Student: What chemical problem does this site on coenzyme PQQ synthesis protein D (PqqD), from Gloeobacter kilaueensis, pose for a binder?

Tutor: It mixes oily side chains with charged ones, across strands, helices and loops. A binder has to cover the oily patches without stranding charges or backbone groups that would otherwise bond to water. Every structure and outcome here is a computed prediction, not an assay result.

Student: The target sequence is: MNIAKMSSSEGPAFTIAADVLYRQVGDEAILLHASTGNYYALNETAIYLWEGLCSGQPQAGVERVLAEYEVEPEQLERDLQAMLCELTARGILVPRS

The starting design, a 90-residue minibinder, is: SNNTYRKGDEKQKVEFAPLAVPDIPEGRRLKREFKRTYAEYQEAVAKLRPGDKETERKIERLLEELMDILSQALRVFSRERAKERARRNQ

A model of the two together, with the target as the first chain:
Amino acid sequence: MNIAKMSSSEGPAFTIAADVLYRQVGDEAILLHASTGNYYALNETAIYLWEGLCSGQPQAGVERVLAEYEVEPEQLERDLQAMLCELTARGILVPRS
Amino acid sequence: SNNTYRKGDEKQKVEFAPLAVPDIPEGRRLKREFKRTYAEYQEAVAKLRPGDKETERKIERLLEELMDILSQALRVFSRERAKERARRNQ
Repeated sequence: MNIAKMSSSEGPAFTIAADVLYRQVGDEAILLHASTGNYYALNETAIYLWEGLCSGQPQAGVERVLAEYEVEPEQLERDLQAMLCELTARGILVPRS
Repeated sequence: SNNTYRKGDEKQKVEFAPLAVPDIPEGRRLKREFKRTYAEYQEAVAKLRPGDKETERKIERLLEELMDILSQALRVFSRERAKERARRNQ
């Protein structure tokens, strides 16, 4: 399974924009979209979700959060969907047809 | 009652947020260094041919430099955010 198939059924696939740079330092991370010059900060839970997306296994990121944090799985899934929407709107994730 | 994730006494939620690298000499230097280094990286990638080990090593060095610049940018942001919080408490 890869990041291009990030749905529960037959939804659209995504890929990470080629000019995205990412670096983790401790429990924080920075993401740079080089073509826009826009920087972003990620906290630990966002890092787990992002790394799952990069590995093509978004549910692995969800499982990492659930292993360390008390949160309703449905709430975490909604937060993942919100993050996907924002990443797409900012051009960091690019849908594949 | 809120969408807070709990880990012991700590509370967190998924945070993915825009980051403005501070407009101070260190931040301006990092922006310049990134721009220059990224241009060199793009040029090296465009020139790369199979078996060109010199260019491959250059690409690896440039990537390491880019990652170090990102690490420095994150540290600058974290430091300046901490200063801002301290000012608000005064």

Each trial edits the binder and is compared with the baseline, the best design so far. Is E60M likely to hurt the interaction?

Tutor: No, predicted binding stays about the same. Position 60, in the binder's second helix, makes no lasting target contact as glutamate or methionine, so the oily side chain presumably has nothing to cover. The starting design remains the baseline.

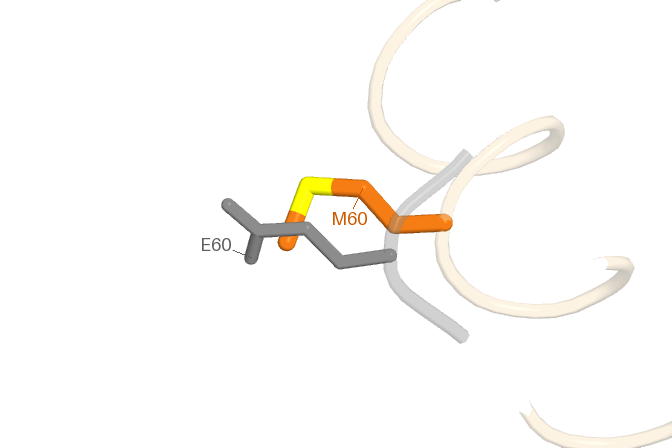
E60M, with no target residue close enough to draw; close-ups show old side chains in gray, new ones in orange and target residues in blue. Throughout, dashed lines are the polar contacts of just the one model drawn; some don't hold up in repeat predictions, and the text doesn't count them.

Student: Does the L70I variant hold onto the target as well?

Tutor: No, it is predicted to hold less well, so the edit is dropped. From the second helix, leucine lies against target L21, R23, I30 and L32. Isoleucine keeps I30 and finds Y39 but loses the rest. The two are equally large, so the fit probably depends on shape: isoleucine branches closer to the backbone.

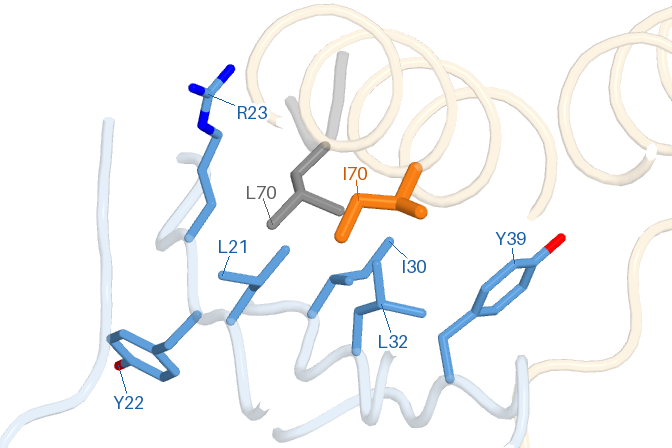
L70I beside target L21, R23, I30, L32 and Y39.

Student: Do R6G, E15D and L74V together make a weaker binder?

Tutor: Yes, weaker in the prediction, and they are discarded. Loop positions 6 and 15 keep their backbone hydrogen bonds to target E70 and N43, respectively. In the second helix, V74 trades target A29 for R23. Glycine may loosen the loop, and valine suits helices less than leucine does, but the contacts single out no cause.

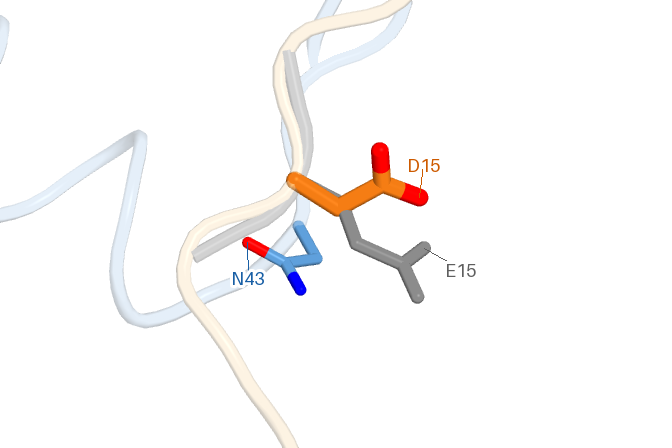
E15D beside target N43.

Student: Is combining E15D, S71T and S78N likely to hurt?

Tutor: No, the modelled interaction is much the same, and the baseline stands. On the second helix, T71 keeps serine's hydrogen bond to target R23 and adds contact with V25, while N78 still bonds to target E28. D15 again holds target N43, which suggests the previous loss came from the other edits.

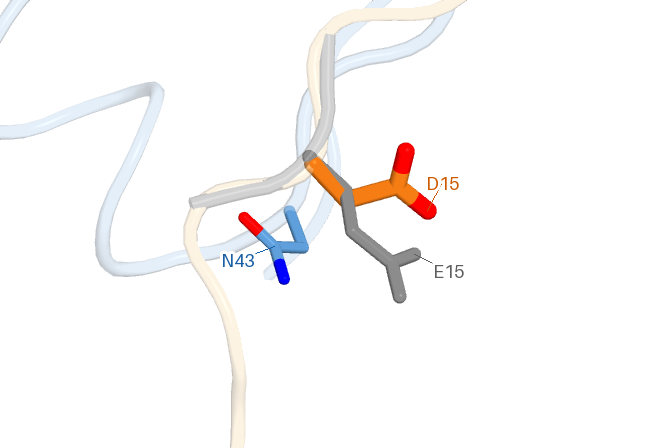
E15D with target N43.

Student: With K7F, L19Y and S71E, does the binder hold on as well?

Tutor: No, its predicted hold is weaker, so none is kept. The binder's loop residue K7 forms salt bridges with target E44 and E68, whereas phenylalanine finds no stable partner. Nearby, binder Y5 and R6 lose hydrogen bonds to target D79 and E70. Y19, in a later loop, gives up target Y40. E71 gains a salt bridge to target R23, apparently too little compensation.

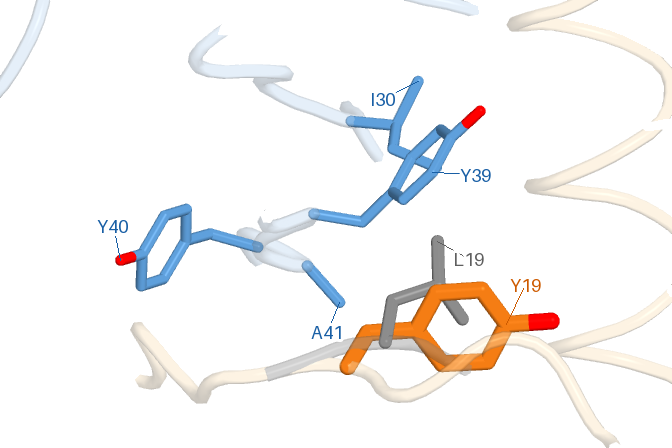
L19Y among target I30, Y39, Y40 and A41.

Student: Do K13P, Q42E and S78N weaken binding?

Tutor: No, they are predicted to strengthen it, and this becomes the baseline. P13 keeps lysine's backbone bonds to target N43 and T45, N78 keeps the bond to target E28, and position 42, in the first helix, stays off the interface. Binder Y5 gains a backbone bond to target E70, and Q12 a bond to target N43. Proline might steady that loop, but no edit can be credited alone.

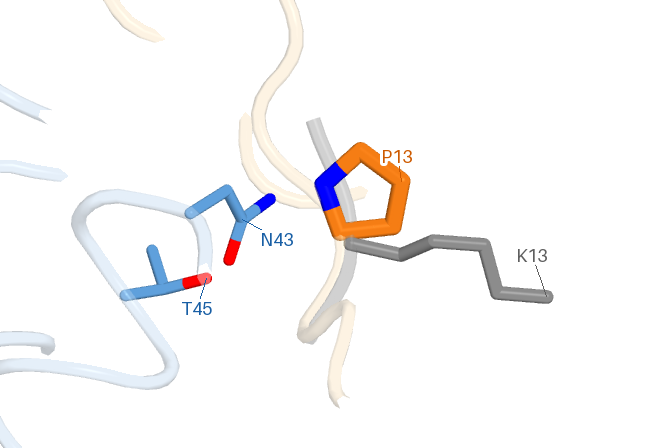
K13P beside target N43 and T45.

Student: Are P13K, E15S and S71T likely to hurt the interaction?

Tutor: No, it probably stays about the same, and the baseline is unchanged. K13 keeps the backbone bond to target N43 but loses T45. S15 holds target N43 as glutamate does, and T71 again touches target V25. Removing proline at no clear cost casts doubt on its importance, although the other edits could mask a loss.

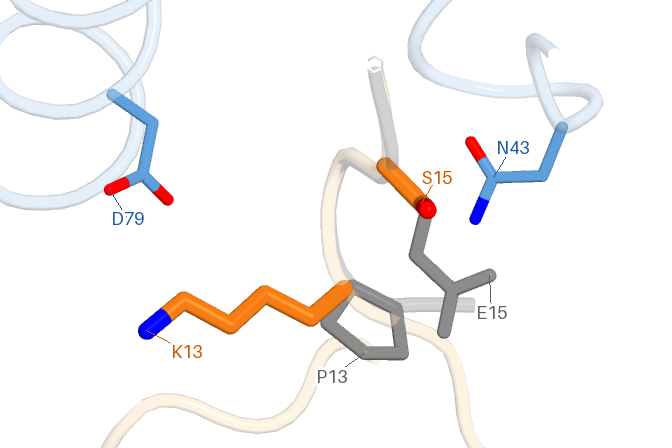
E15S and P13K near target N43 and D79.

Student: Does a variant with A17V, L70Y and S71A hold on as well?

Tutor: No, its predicted hold is far weaker, and it is set aside. V17, in the binder's strand, still pairs with the backbone of target A41. However, Y70 loses target L21 and R23, A71 cannot hydrogen-bond to R23, and binder F34 leaves target L21 and A34. A bulky ring at 70 may disturb how both helices sit.

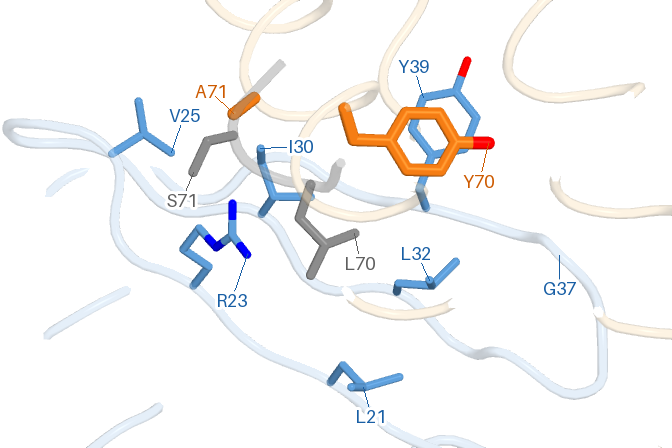
L70Y and S71A near target L21, R23, V25, I30, L32 and Y39.

Student: Do V14D, P18W and M67D make a weaker binder?

Tutor: Yes, far weaker by prediction, with no reliable bound arrangement, so all are dropped. In the baseline, loop residue V14 touches target A46, L49 and D79, strand residue P18 rests against target Y40, and second-helix M67 meets target L21 and R23. Aspartates would put charge against oily surfaces, one of them beside the acidic D79, and tryptophan may crowd the strand. Any of these could be responsible.

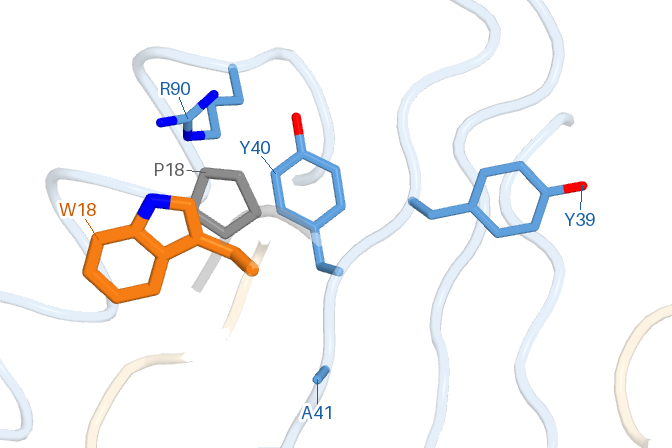
P18W laid onto the earlier design's pose, with target Y39, Y40, A41 and R90.

Student: Would E15R, A17Q and L74Y hurt the interaction?

Tutor: No, the prediction hardly moves, and neither does the baseline. Positions 15 and 17 keep their backbone pairing with target N43 and A41. R15 adds a salt bridge to target E28 and Y74 adds a hydrogen bond to it, while binder N78 loses its own. That glutamate seems to change partners without net gain.

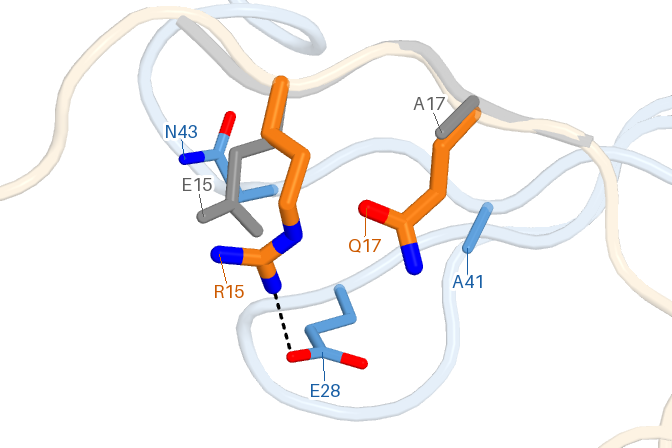
E15R and A17Q with target E28, A41 and N43.

Student: Does the A73M variant hold on as well as before?

Tutor: Yes, and it is predicted to hold far better, making it the new baseline. Alanine, in the second helix, only grazes target I30 and Y39. Methionine settles against Y39, its long, flexible side chain plausibly filling space beside the ring. Binder F34 also reaches Y39, F16 reaches target R90, and Y38 bonds to the backbone of target A34, though some other contacts go. This edit comes alone, so it earns the credit.

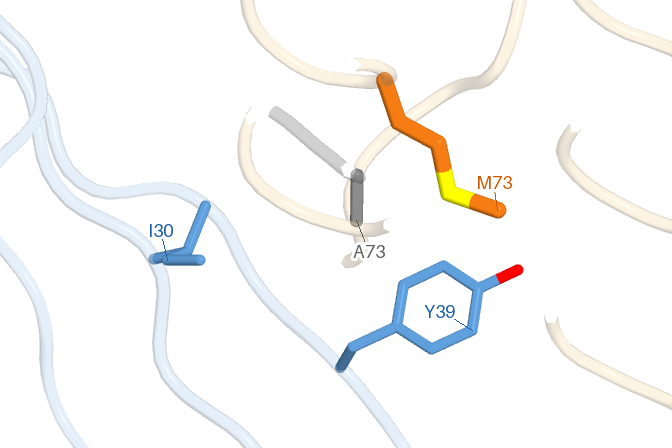
A73M beside target I30 and Y39.

Student: Do K7R, V14L and L74Y weaken binding?

Tutor: No, computed binding is essentially unchanged, so they are not adopted. R7 stays positive, bridging to target E44 as well as E68. L14 stays oily and extends to target M83, but loses the backbone bond to T45. Y74 covers target V25, E28 and I30 as leucine does, while binder N78 again lets go of E28. Gains and losses may cancel.

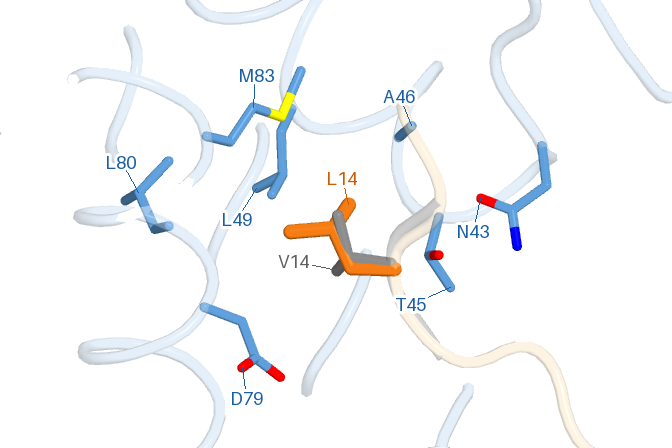
V14L among target T45, A46, L49, D79 and M83.

Student: Are K11E, Y38F and N78S likely to hurt?

Tutor: No, binding is expected to stay similar, and the baseline holds. Loop position 11 has no lasting target contact with either charge, and S78 still bonds to target E28. In the first helix, F38 loses tyrosine's hydrogen bonds to the backbone of target A34, S35 and G37, yet its ring stays against that loop. The hydroxyl appears dispensable here.

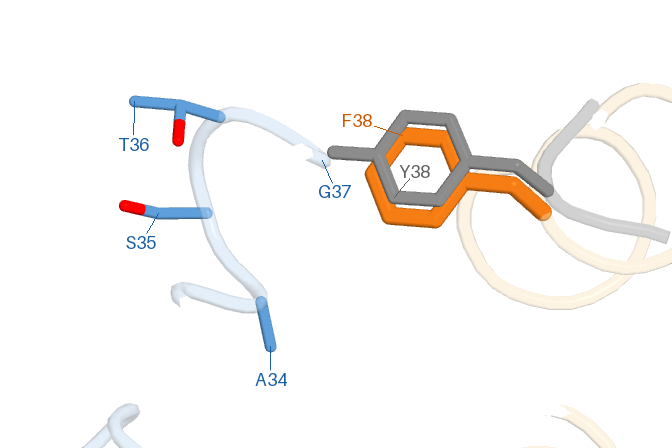
Y38F beside target A34, S35, T36 and G37.

Student: With E15S, F16H and Y41R, is the hold as good?

Tutor: Yes, about as good in the model, with no change of baseline. The binder's strand residue F16 sits in a largely oily pocket including target L31, Y40, L42, M83 and L87. Histidine keeps only M83 of these, but still touches target E86 and hydrogen-bonds to R90, which may compensate. S15 retains target N43, while first-helix R41 just brushes target A34, where tyrosine makes firmer contact.

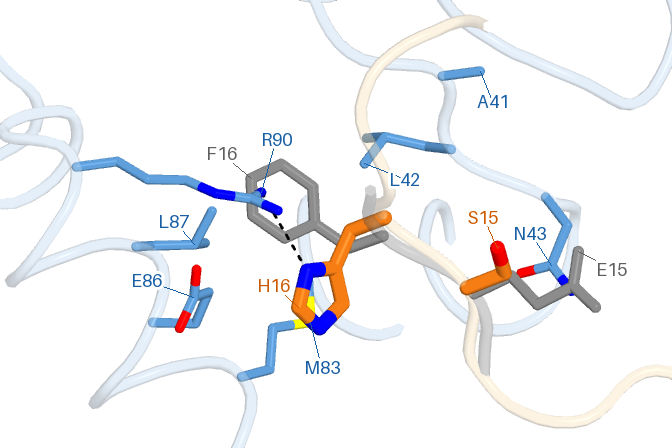
F16H and E15S near target L42, N43, M83, E86, L87 and R90.

Student: Do L63Y, E64Q and N78Y make a weaker binder?

Tutor: Yes, a far weaker one is predicted, and they are discarded. All lie in the second helix. Y63 largely loses leucine's contact with target L21, neutral Q64 loses the salt bridge to target R23, and Y78 leans against target E28 without a hydrogen bond. Binder F16 and F34 also shed contacts, suggesting a wider shift that cannot be pinned on one edit.

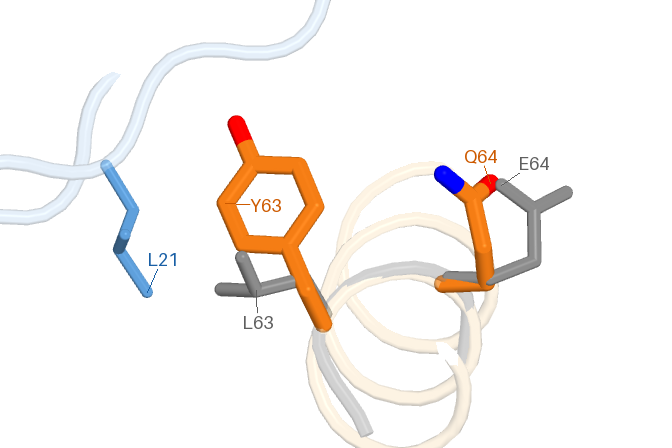
L63Y and E64Q near target L21, with the old binder laid onto the new pose.

Student: Is N2Q likely to hurt the interaction?

Tutor: No, it probably makes little difference, and the baseline stays. Asparagine, in the binder's opening loop, only skims target Q75, and glutamine makes no lasting contact. There seems little to lose there.

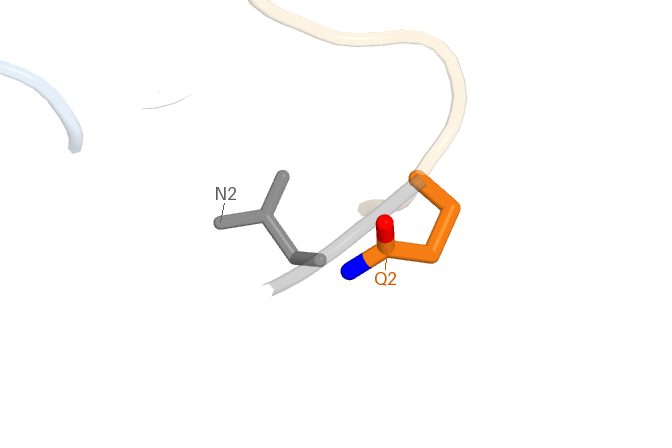
N2Q, with the old binder laid onto the new pose and no target residue close enough to draw.

Student: Does the variant with F16L, L19D and L70Y hold on as well?

Tutor: No, it is predicted to hold far less well, and it is dropped. L16 loses target L31, M83, R90 and I92. D19 gives up leucine's backbone pairing with target Y39 and its contact with Y40 and A41. Y70 bonds to the backbone of those last two residues but leaves target L32. Smaller or charged side chains probably leave oily surface poorly covered, though the edits cannot be separated.

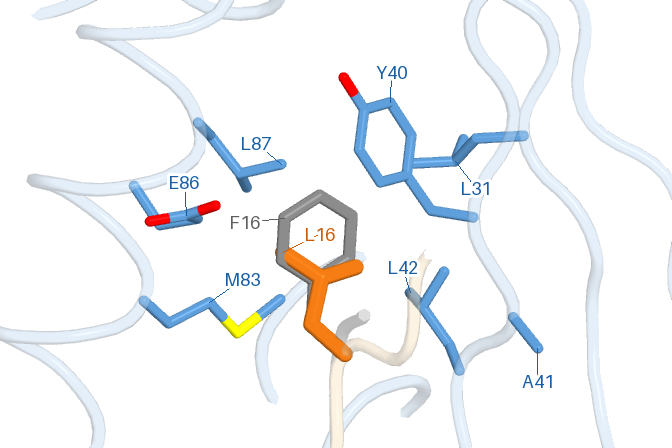
F16L among target L31, Y40, L42, M83, E86 and L87.

Student: Which design is best overall?

Tutor: The one carrying K13P, Q42E, A73M and S78N. It has a confidently modelled interface and is predicted to bind far better than the start.

Its sequence is: SNNTYRKGDEKQPVEFAPLAVPDIPEGRRLKREFKRTYAEYEEAVAKLRPGDKETERKIERLLEELMDILSQMLRVFNRERAKERARRNQ

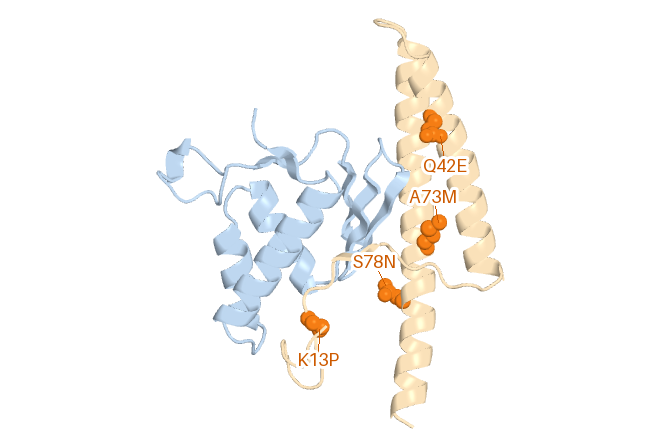
The final complex, with the target pale blue, the binder pale orange and side chains that differ from the start as orange spheres.

Student: So what does this target want from a binder?

Tutor: The predictions favor well-fitted oily side chains over the target's strands. The clearest cases are binder M73 against target Y39, and leucine rather than isoleucine at binder position 70, near target I30 and L32.

The remaining evidence comes from combined edits and is less certain. It favors keeping binder positions 14, 19, 63 and 67 oily, with phenylalanine or perhaps histidine at 16. Binder positions 15, 17 and 19 pair with the backbone of target N43, A41 and Y39, and 15 accepts varied side chains. Around that core, the predictions favor a positive charge at binder 7 for target E68, an acid at 64 for target R23, and a small hydrogen-bonding residue at 78 for target E28.

They disfavor combinations that put aspartate at the binder's oily positions, remove its salt bridges, or place tyrosine at 63 or 70. Extra hydrogen bonds alone bring no dependable predicted gain.